# Nanobody recognition of a TonB C-terminal domain-containing protein

A phenylalanine sits in the loop that ends the target's chain, beside a helical surface bearing both hydrophobic and charged side chains. The target is a TonB C-terminal domain-containing protein from Sphingobium phenoxybenzoativorans, and the binder is a nanobody.

Target sequence: MRYQLALLATFAIPSFACAQTLPPMPTSLESTERLTLPKAARTTAMSSLKGFAAIERGKCKTPVSVQNKLSTVSVPMFVLVSGTGNVSKIVPLNTDCPGLDTVAATEQLRMMKGNTPVPADGQPHWYWTTLDFSVEFQG

Starting nanobody: QVQLQESGGGLVQAGGSLRLSCAASGSTEGFDFITWYRQAPGKQREWVATMFGSGRILYASSVEGRFTLSRDNAKNTVYLQMNSLKPEDTAVYYCNLDLGDDSYWGQGTQVTVSS

Here is the predicted structure of the unmutated complex.
Amino acid sequence: MRYQLALLATFAIPSFACAQTLPPMPTSLESTERLTLPKAARTTAMSSLKGFAAIERGKCKTPVSVQNKLSTVSVPMFVLVSGTGNVSKIVPLNTDCPGLDTVAATEQLRMMKGNTPVPADGQPHWYWTTLDFSVEFQG
Amino acid sequence: QVQLQESGGGLVQAGGSLRLSCAASGSTEGFDFITWYRQAPGKQREWVATMFGSGRILYASSVEGRFTLSRDNAKNTVYLQMNSLKPEDTAVYYCNLDLGDDSYWGQGTQVTVSS
């Protein structure tokens, strides 16, 4: 269907220009470009503490990997970037934990402040990324 | 509507000890997520230690082994026992109660460690 619509795009392009809406959210990570920040950034220790506190408070069943006392949770997300390099939307995925989703979105936005790629074609663009939150519990 | 008050700060020689208290009052249902922070002059606020609602405890590497968190639920108070104090521990210490959507801060208590 989509490649046939591309064959018809010569007459439909004016109609799509009139419907200048944001691109639809992706349906898979495989089909989505991975986000690359201009400057490398990492989650802070504080954001990891808040993430695990949100899991505890929400009694969430989010998968937590434990290796040598290091507990890690990963939050995949889609990120919409405007054609001028501004964050338009952050959509955390598959956490089943609203508190953790909020921490992850907040942290991702912090990491992208003054550090957002500008899409090469000047159009809004969806990316995907994953944030890892890690703490080492004592006792 | 929670109010936090830190106490127990003061001037102490290096190697000495202090016990800080964070007393909660108002509509508290116990301590869900209590964190101690500190801020030295000219520096950003630094995480020190956290007690989770479950009773699990985390310490910053700079204080692990020297500082100990505990709580007294009957008094709605969390204690930070600080031993083997160093001049670099000099800061204003703040407690923070995080209830998810709401966050409460104390006014801070000054700790000064002389060399």

All structures and binding outcomes here are predicted, and none is measured. Numbering is sequential along each chain and follows no antibody scheme. Residues belong to the binder unless labelled as the target's. Each trial alters the template, the best design so far, and is compared with it.

## CDR1 and CDR2 against the helix

The first trial makes p.Gly53Ser in CDR2, where glycine grazes target Glu56. Predicted binding is essentially unchanged, and the template stays. Serine finds no lasting partner, and contacts gained and lost elsewhere may cancel.

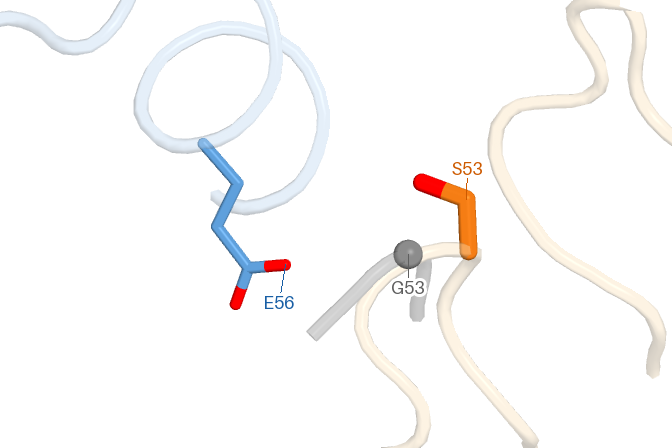
The change p.Gly53Ser beside target Glu56, with the old side chain gray, the new one orange and target residues blue. In every panel, a dashed line is a polar contact in that particular model; only those that persist from model to model count as bonds in the text.

In CDR1, p.Phe33Tyr adds a hydroxyl to a ring resting on target Ala53. The variant ranks lower. It cannot be placed reliably on the target, so a poorly accommodated hydroxyl is only a possible cause.

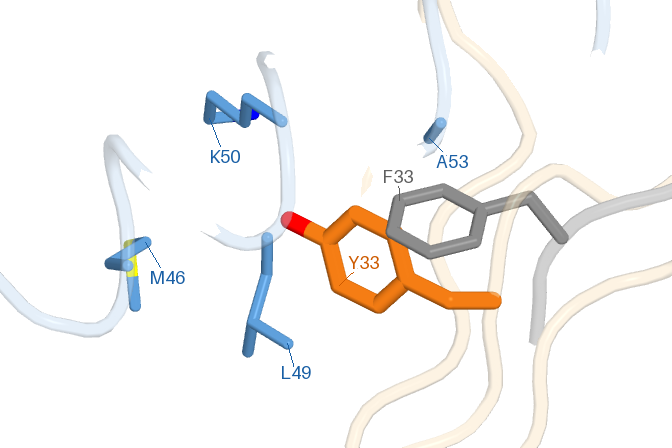
The change p.Phe33Tyr among target Met46, Leu49, Lys50 and Ala53.

Next comes p.Phe52Gln/p.Gly100Pro. Binder Phe52 nestles among target Leu49, Phe52, Ala53, Glu56 and Phe137, while Gly100 in CDR3 skims target Arg57. The calculation disfavors the pair. No dependable complex emerges; either a polar amide in a largely hydrophobic patch or a stiffened CDR3 could be responsible.

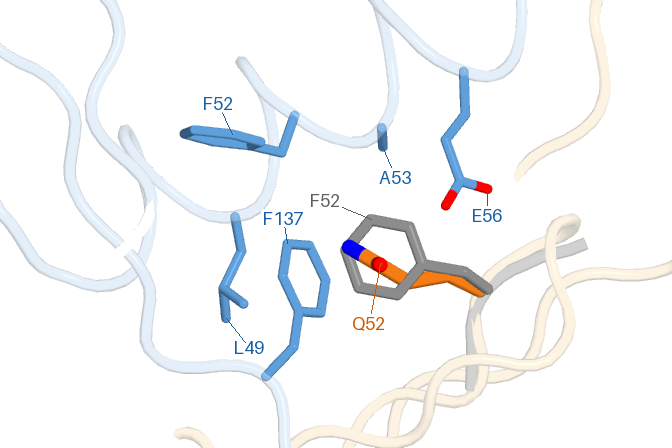
The change p.Phe52Gln, overlaid on the template's pose, with target Leu49, Phe52, Ala53, Glu56 and Phe137.

The trial p.Phe52Leu/p.Ile57Lys/p.Leu99Trp replaces the same ring, along with Ile57 and Leu99, which lie at the margins of target Gln138 and Arg57 respectively. Predicted binding improves, and this becomes the template. Leu52 retains target Phe52, Glu56 and Phe137, Lys57 forms a backbone-to-backbone hydrogen bond with target Gln138, and Trp99 leans on target Arg57. Leucine may supply enough hydrophobic surface with less bulk, but the credit cannot be divided.

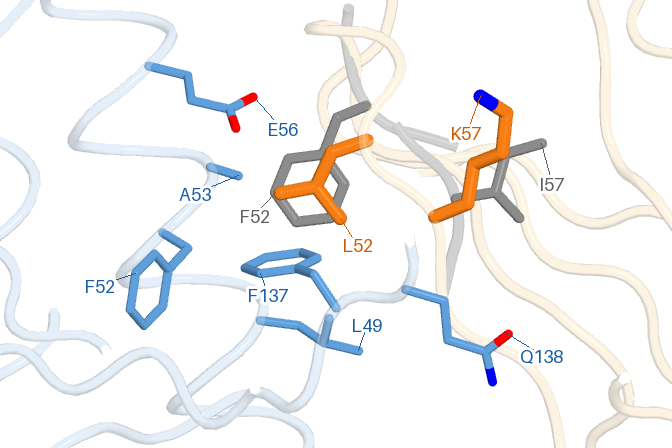
The changes p.Phe52Leu/p.Ile57Lys with target Leu49, Phe52, Ala53, Glu56, Phe137 and Gln138.

## Around target Leu49 and Arg57

In p.Leu58Phe/p.Tyr59Thr, the outgoing leucine contacts target Leu49, Val135 and Phe137, and the tyrosine lies against target Gln138. The variant scores far below the template. Its placement is uncertain, leaving crowding at position 58 and loss of the tyrosine ring as plausible causes.

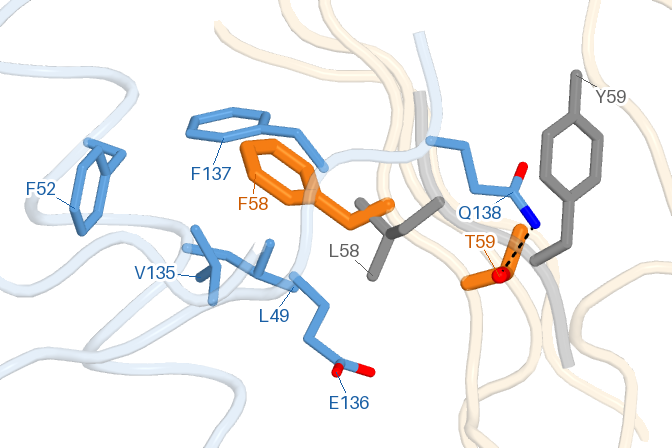
The changes p.Leu58Phe/p.Tyr59Thr near target Leu49, Val135, Phe137 and Gln138.

The change p.Thr50Val swaps hydroxyl for methyl on a CDR2 residue with no persistent target contact. By the model, the variant is less likely to bind. Valine reaches target Leu49, while Trp99 loses its packing against target Arg57. Added hydrophobic contact is apparently not enough, and the hydroxyl may help organize the binder.

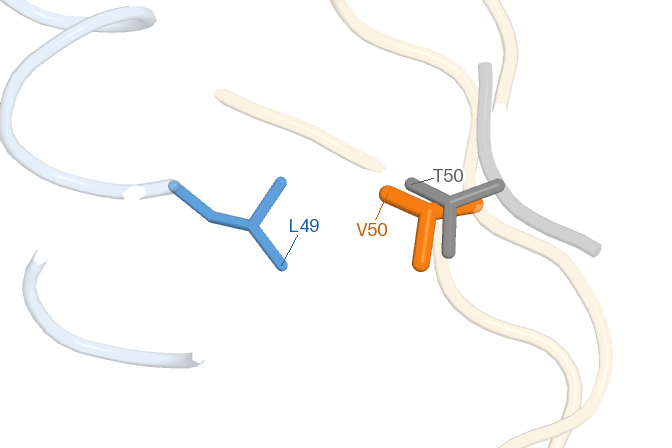
The change p.Thr50Val beside target Leu49.

The trial p.Asp32Ser/p.Gly53Lys removes a CDR1 aspartate that touches target Ala53 and forms a salt bridge with target Arg57, and replaces the glycine near target Glu56. Predicted binding is reduced. Both new residues merely brush the target, and Leu52 parts from target Phe52. Lysine gains no salt bridge, so it may add bulk without compensation.

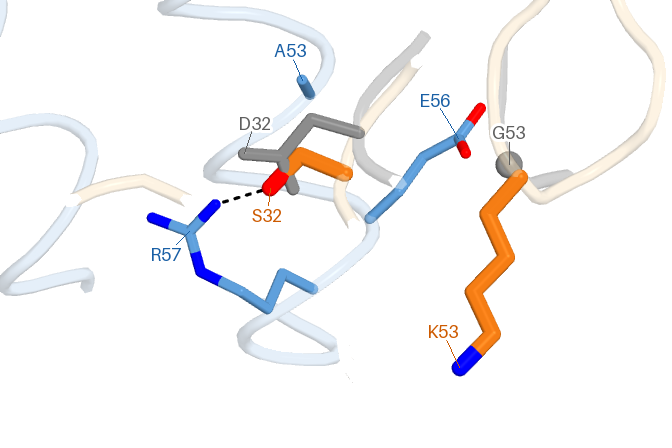
The changes p.Asp32Ser/p.Gly53Lys with target Ala53, Glu56 and Arg57.

With p.Asp32Ser/p.Leu58Val, the same aspartate goes, and the leucine against target Leu49, Val135 and Phe137 is shortened. This design ranks higher and becomes the template. Val58 keeps target Leu49 and Val135, Ser32 makes only glancing contact, and Leu52 gains target Ala53. The smaller valine may let CDR2 settle better, although its effect is not isolated. The Asp32 salt bridge appears dispensable here.

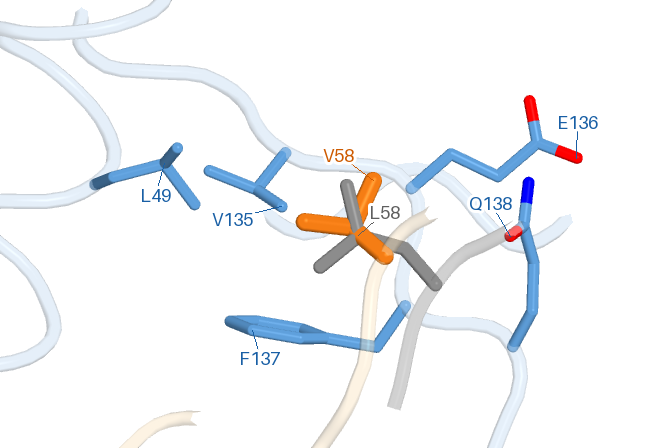
The change p.Leu58Val with target Leu49 and Val135 through Gln138.

## CDR2 between target Glu56 and the terminal loop

The pair p.Leu52Phe/p.Arg56Asn alters a leucine touching target Phe52, Ala53, Glu56 and Phe137, and an arginine that pairs with target Glu56 while lying on target Phe137. The calculation strongly disfavors it. The restored ring adds target Leu49 and Asn56 still meets target Phe137, but the salt bridge disappears, as do backbone hydrogen bonds to the terminal loop. These polar losses probably outweigh the extra packing.

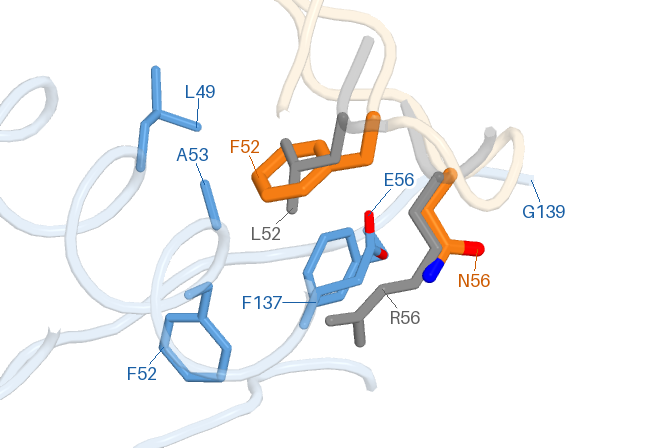
The changes p.Leu52Phe/p.Arg56Asn among target Leu49, Phe52, Glu56, Phe137 and Gly139.

The trial p.Phe31Gly/p.Arg56Thr/p.Tyr59Leu replaces that arginine, a CDR1 ring grazing target Arg57, and the tyrosine that holds target Gln138 through packing and a backbone hydrogen bond. Predicted binding falls sharply. With no reliable arrangement to inspect, lost CDR2 contacts and a loosened CDR1 both remain possible explanations.

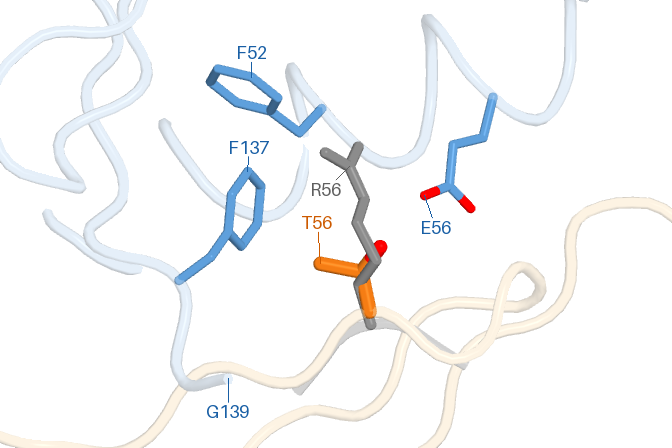
The change p.Arg56Thr with target Phe52, Glu56, Phe137 and Gly139.

In p.Arg56Gly/p.Tyr59Arg, the same partners of target Glu56, Phe137 and Gln138 are exchanged. The variant ranks far lower. Gly56 and Arg59 hardly reach the target, and Lys57 loses its backbone bond to target Gly139. Arginine's combination of length and charge seems well suited to position 56, though it is never replaced alone.

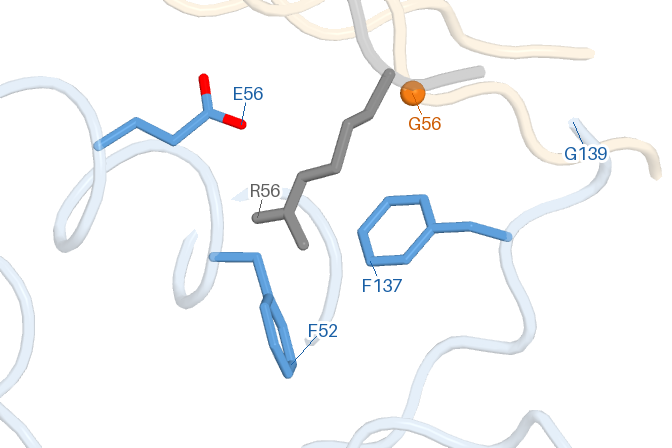
The change p.Arg56Gly with target Phe52, Glu56, Phe137 and Gly139.

## The charged end of the helix

The trial p.Ser32Leu/p.Phe33Tyr/p.Ser54Asn enlarges residues facing the helix. Ser32 skims target Ala53 and Arg57, Phe33 covers target Met46, Lys50 and Ala53, and Ser54 hydrogen-bonds to target Glu56. The design is much less likely to bind, by the model. Leu32 gains packing and Asn54 keeps a hydrogen bond, but the backbone bond at position 54 goes and Tyr33 loses target Ala53. Tyrosine, already disfavored alone, probably contributes.

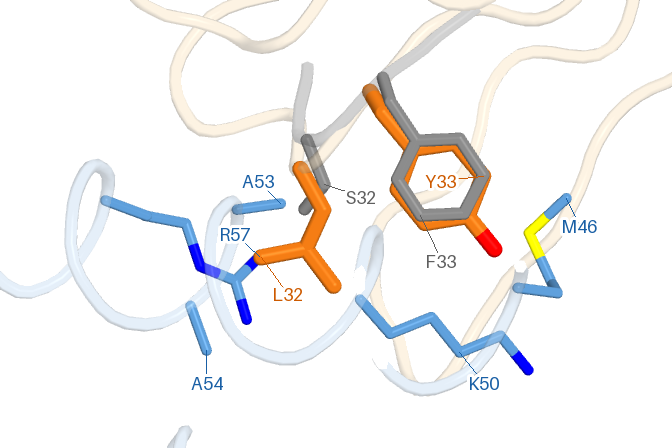
The changes p.Ser32Leu/p.Phe33Tyr against target Met46, Lys50, Ala53, Ala54 and Arg57.

In CDR3, p.Trp99Glu replaces a residue linked to target Arg57 by a backbone hydrogen bond. The variant scores above the template and takes its place. Glu99 itself scarcely meets that arginine, but Ser32 and Asp98 gain hydrogen bonds to it, and Gly53 gains a backbone bond to target Glu56. The benefit seems indirect: less bulk, or negative charge near a basic patch, may help neighbors engage.

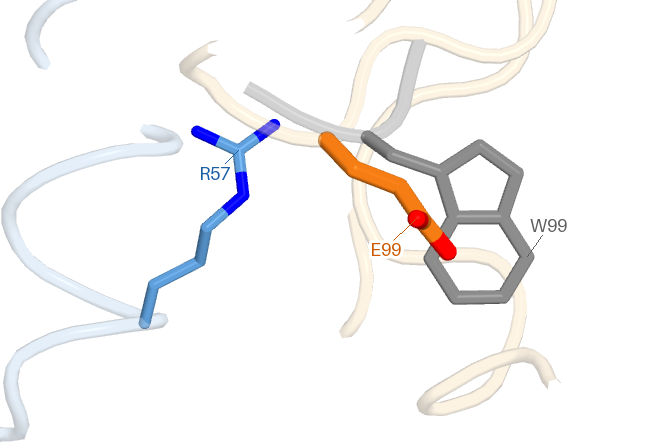
The change p.Trp99Glu beside target Arg57.

## CDR2 over the hydrophobic patch

The reversion p.Leu52Phe/p.Lys57Ile affects the leucine among target Phe52, Ala53, Glu56 and Phe137, and the lysine whose backbone pairs with target Gln138 and Gly139. Predicted binding is reduced. Phenylalanine again adds target Leu49, but Ile57 bonds only to target Gln138, and Asp98 loses its salt bridge to target Lys50. The larger ring may shift the binder away from these polar partners.

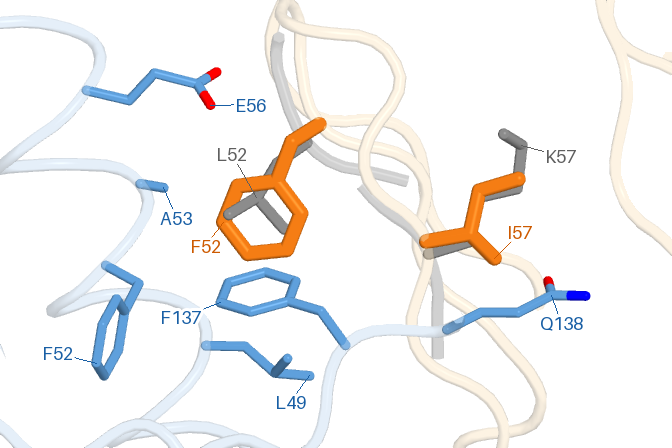
The changes p.Leu52Phe/p.Lys57Ile with target Leu49, Phe52, Ala53, Glu56, Phe137 and Gln138.

In p.Thr50Ser/p.Val58Ile, both outgoing residues touch target Leu49, and the valine also meets target Phe137. The variant ranks about level, so the template is kept. Ser50 draws back from target Leu49 while Ile58 stays against it. Preserving a hydroxyl at 50 and a branched aliphatic chain at 58 may explain the tolerance.

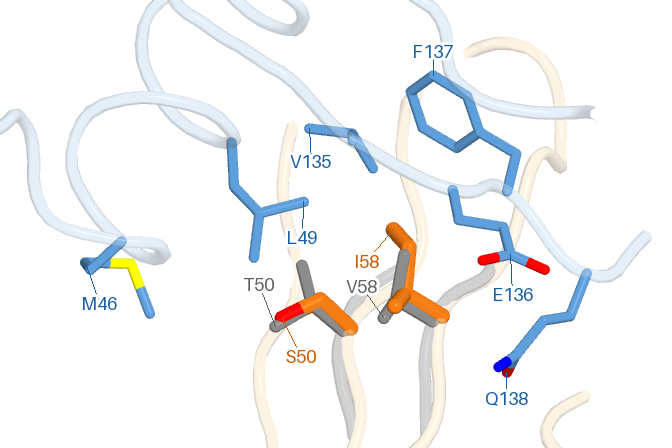
The changes p.Thr50Ser/p.Val58Ile near target Met46, Leu49, Val135 and Phe137.

## The polar network at target Glu56 and Arg57

The trial p.Ser32Asp/p.Gly55Glu puts acids in place of a serine hydrogen-bonded to target Arg57 and a glycine just reaching target Gly139. It scores far below the template. Neither acid engages firmly, and target Glu56 loses its packing with Leu52 and its backbone bonds with Gly53 and Ser54. The CDR2 turn may depend on glycine's flexibility, or the added charge may repel target Glu56.

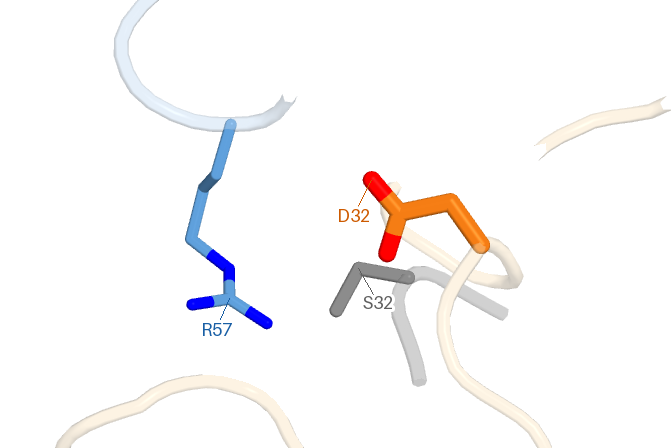
The change p.Ser32Asp beside target Arg57.

The pair p.Phe33Thr/p.Gly100Asp replaces the ring spanning target Met46, Leu49, Lys50 and Ala53, and the glycine bordering target Arg57. It is disfavored by the calculation. Asp100 forms a salt bridge with that arginine, but Thr33 makes only faint contact. The new ion pair probably cannot repay the lost aromatic packing.

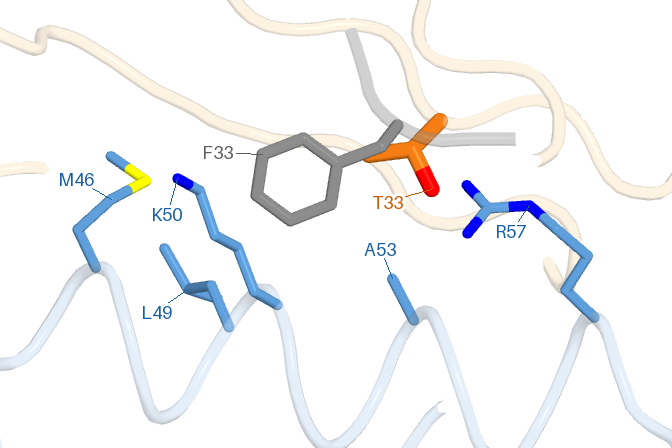
The change p.Phe33Thr with target Met46, Leu49, Lys50, Ala53 and Arg57.

In p.Ser32Asn/p.Ser54Arg/p.Asp98Asn, the outgoing serines hydrogen-bond to target Arg57 and Glu56 respectively, and the aspartate forms salt bridges with target Lys50 and Arg57. Predicted binding is greatly reduced. Asn32 keeps its hydrogen bond, but Asn98 has no stable partner, and Arg54, though still on target Glu56, approaches target Lys59. Lost attraction and new repulsion may both count.

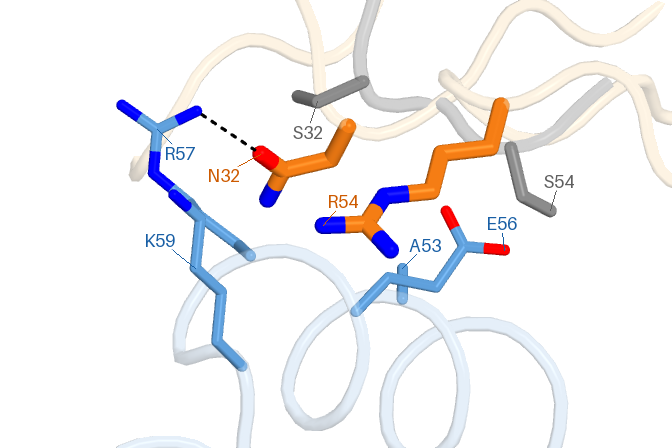
The changes p.Ser32Asn/p.Ser54Arg with target Ala53, Glu56, Arg57 and Lys59.

## The whole interface

The best design carries p.Asp32Ser/p.Phe52Leu/p.Ile57Lys/p.Leu58Val/p.Leu99Glu. It ranks far above the starting nanobody, and its interface is predicted with confidence.

Final sequence: QVQLQESGGGLVQAGGSLRLSCAASGSTEGFSFITWYRQAPGKQREWVATMLGSGRKVYASSVEGRFTLSRDNAKNTVYLQMNSLKPEDTAVYYCNLDEGDDSYWGQGTQVTVSS

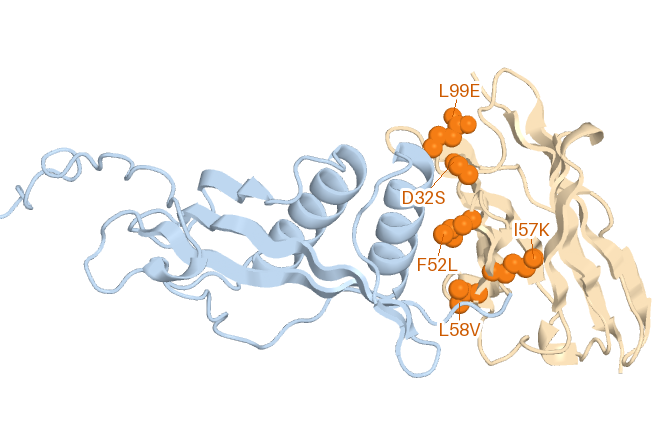
The final complex, with the target pale blue, the binder pale orange and side chains that differ from the start as orange spheres.

The predictions favor a hydrophobic center of moderate bulk: phenylalanine at binder position 33 against the helix, leucine at 52 between the helix and target Phe137, and valine, or perhaps isoleucine, at 58 on target Leu49. Around it, they favor Ser54 and Arg56 facing target Glu56, Asp98 pairing with target Lys50 and Arg57, and serine at 32 and glutamate at 99 near that arginine. The Lys57 backbone and Tyr59 hold the target's terminal loop.

Single changes argue against tyrosine at 33 and valine at 50. Combined changes argue, less directly, against threonine at 33, glutamine at 52, aromatic rings at 52 or 58, long charged side chains at 53 to 55, and removal of Arg56, Tyr59 or Asp98. In these models, an added contact tends not to help when it disturbs the surrounding hydrogen bonds and salt bridges.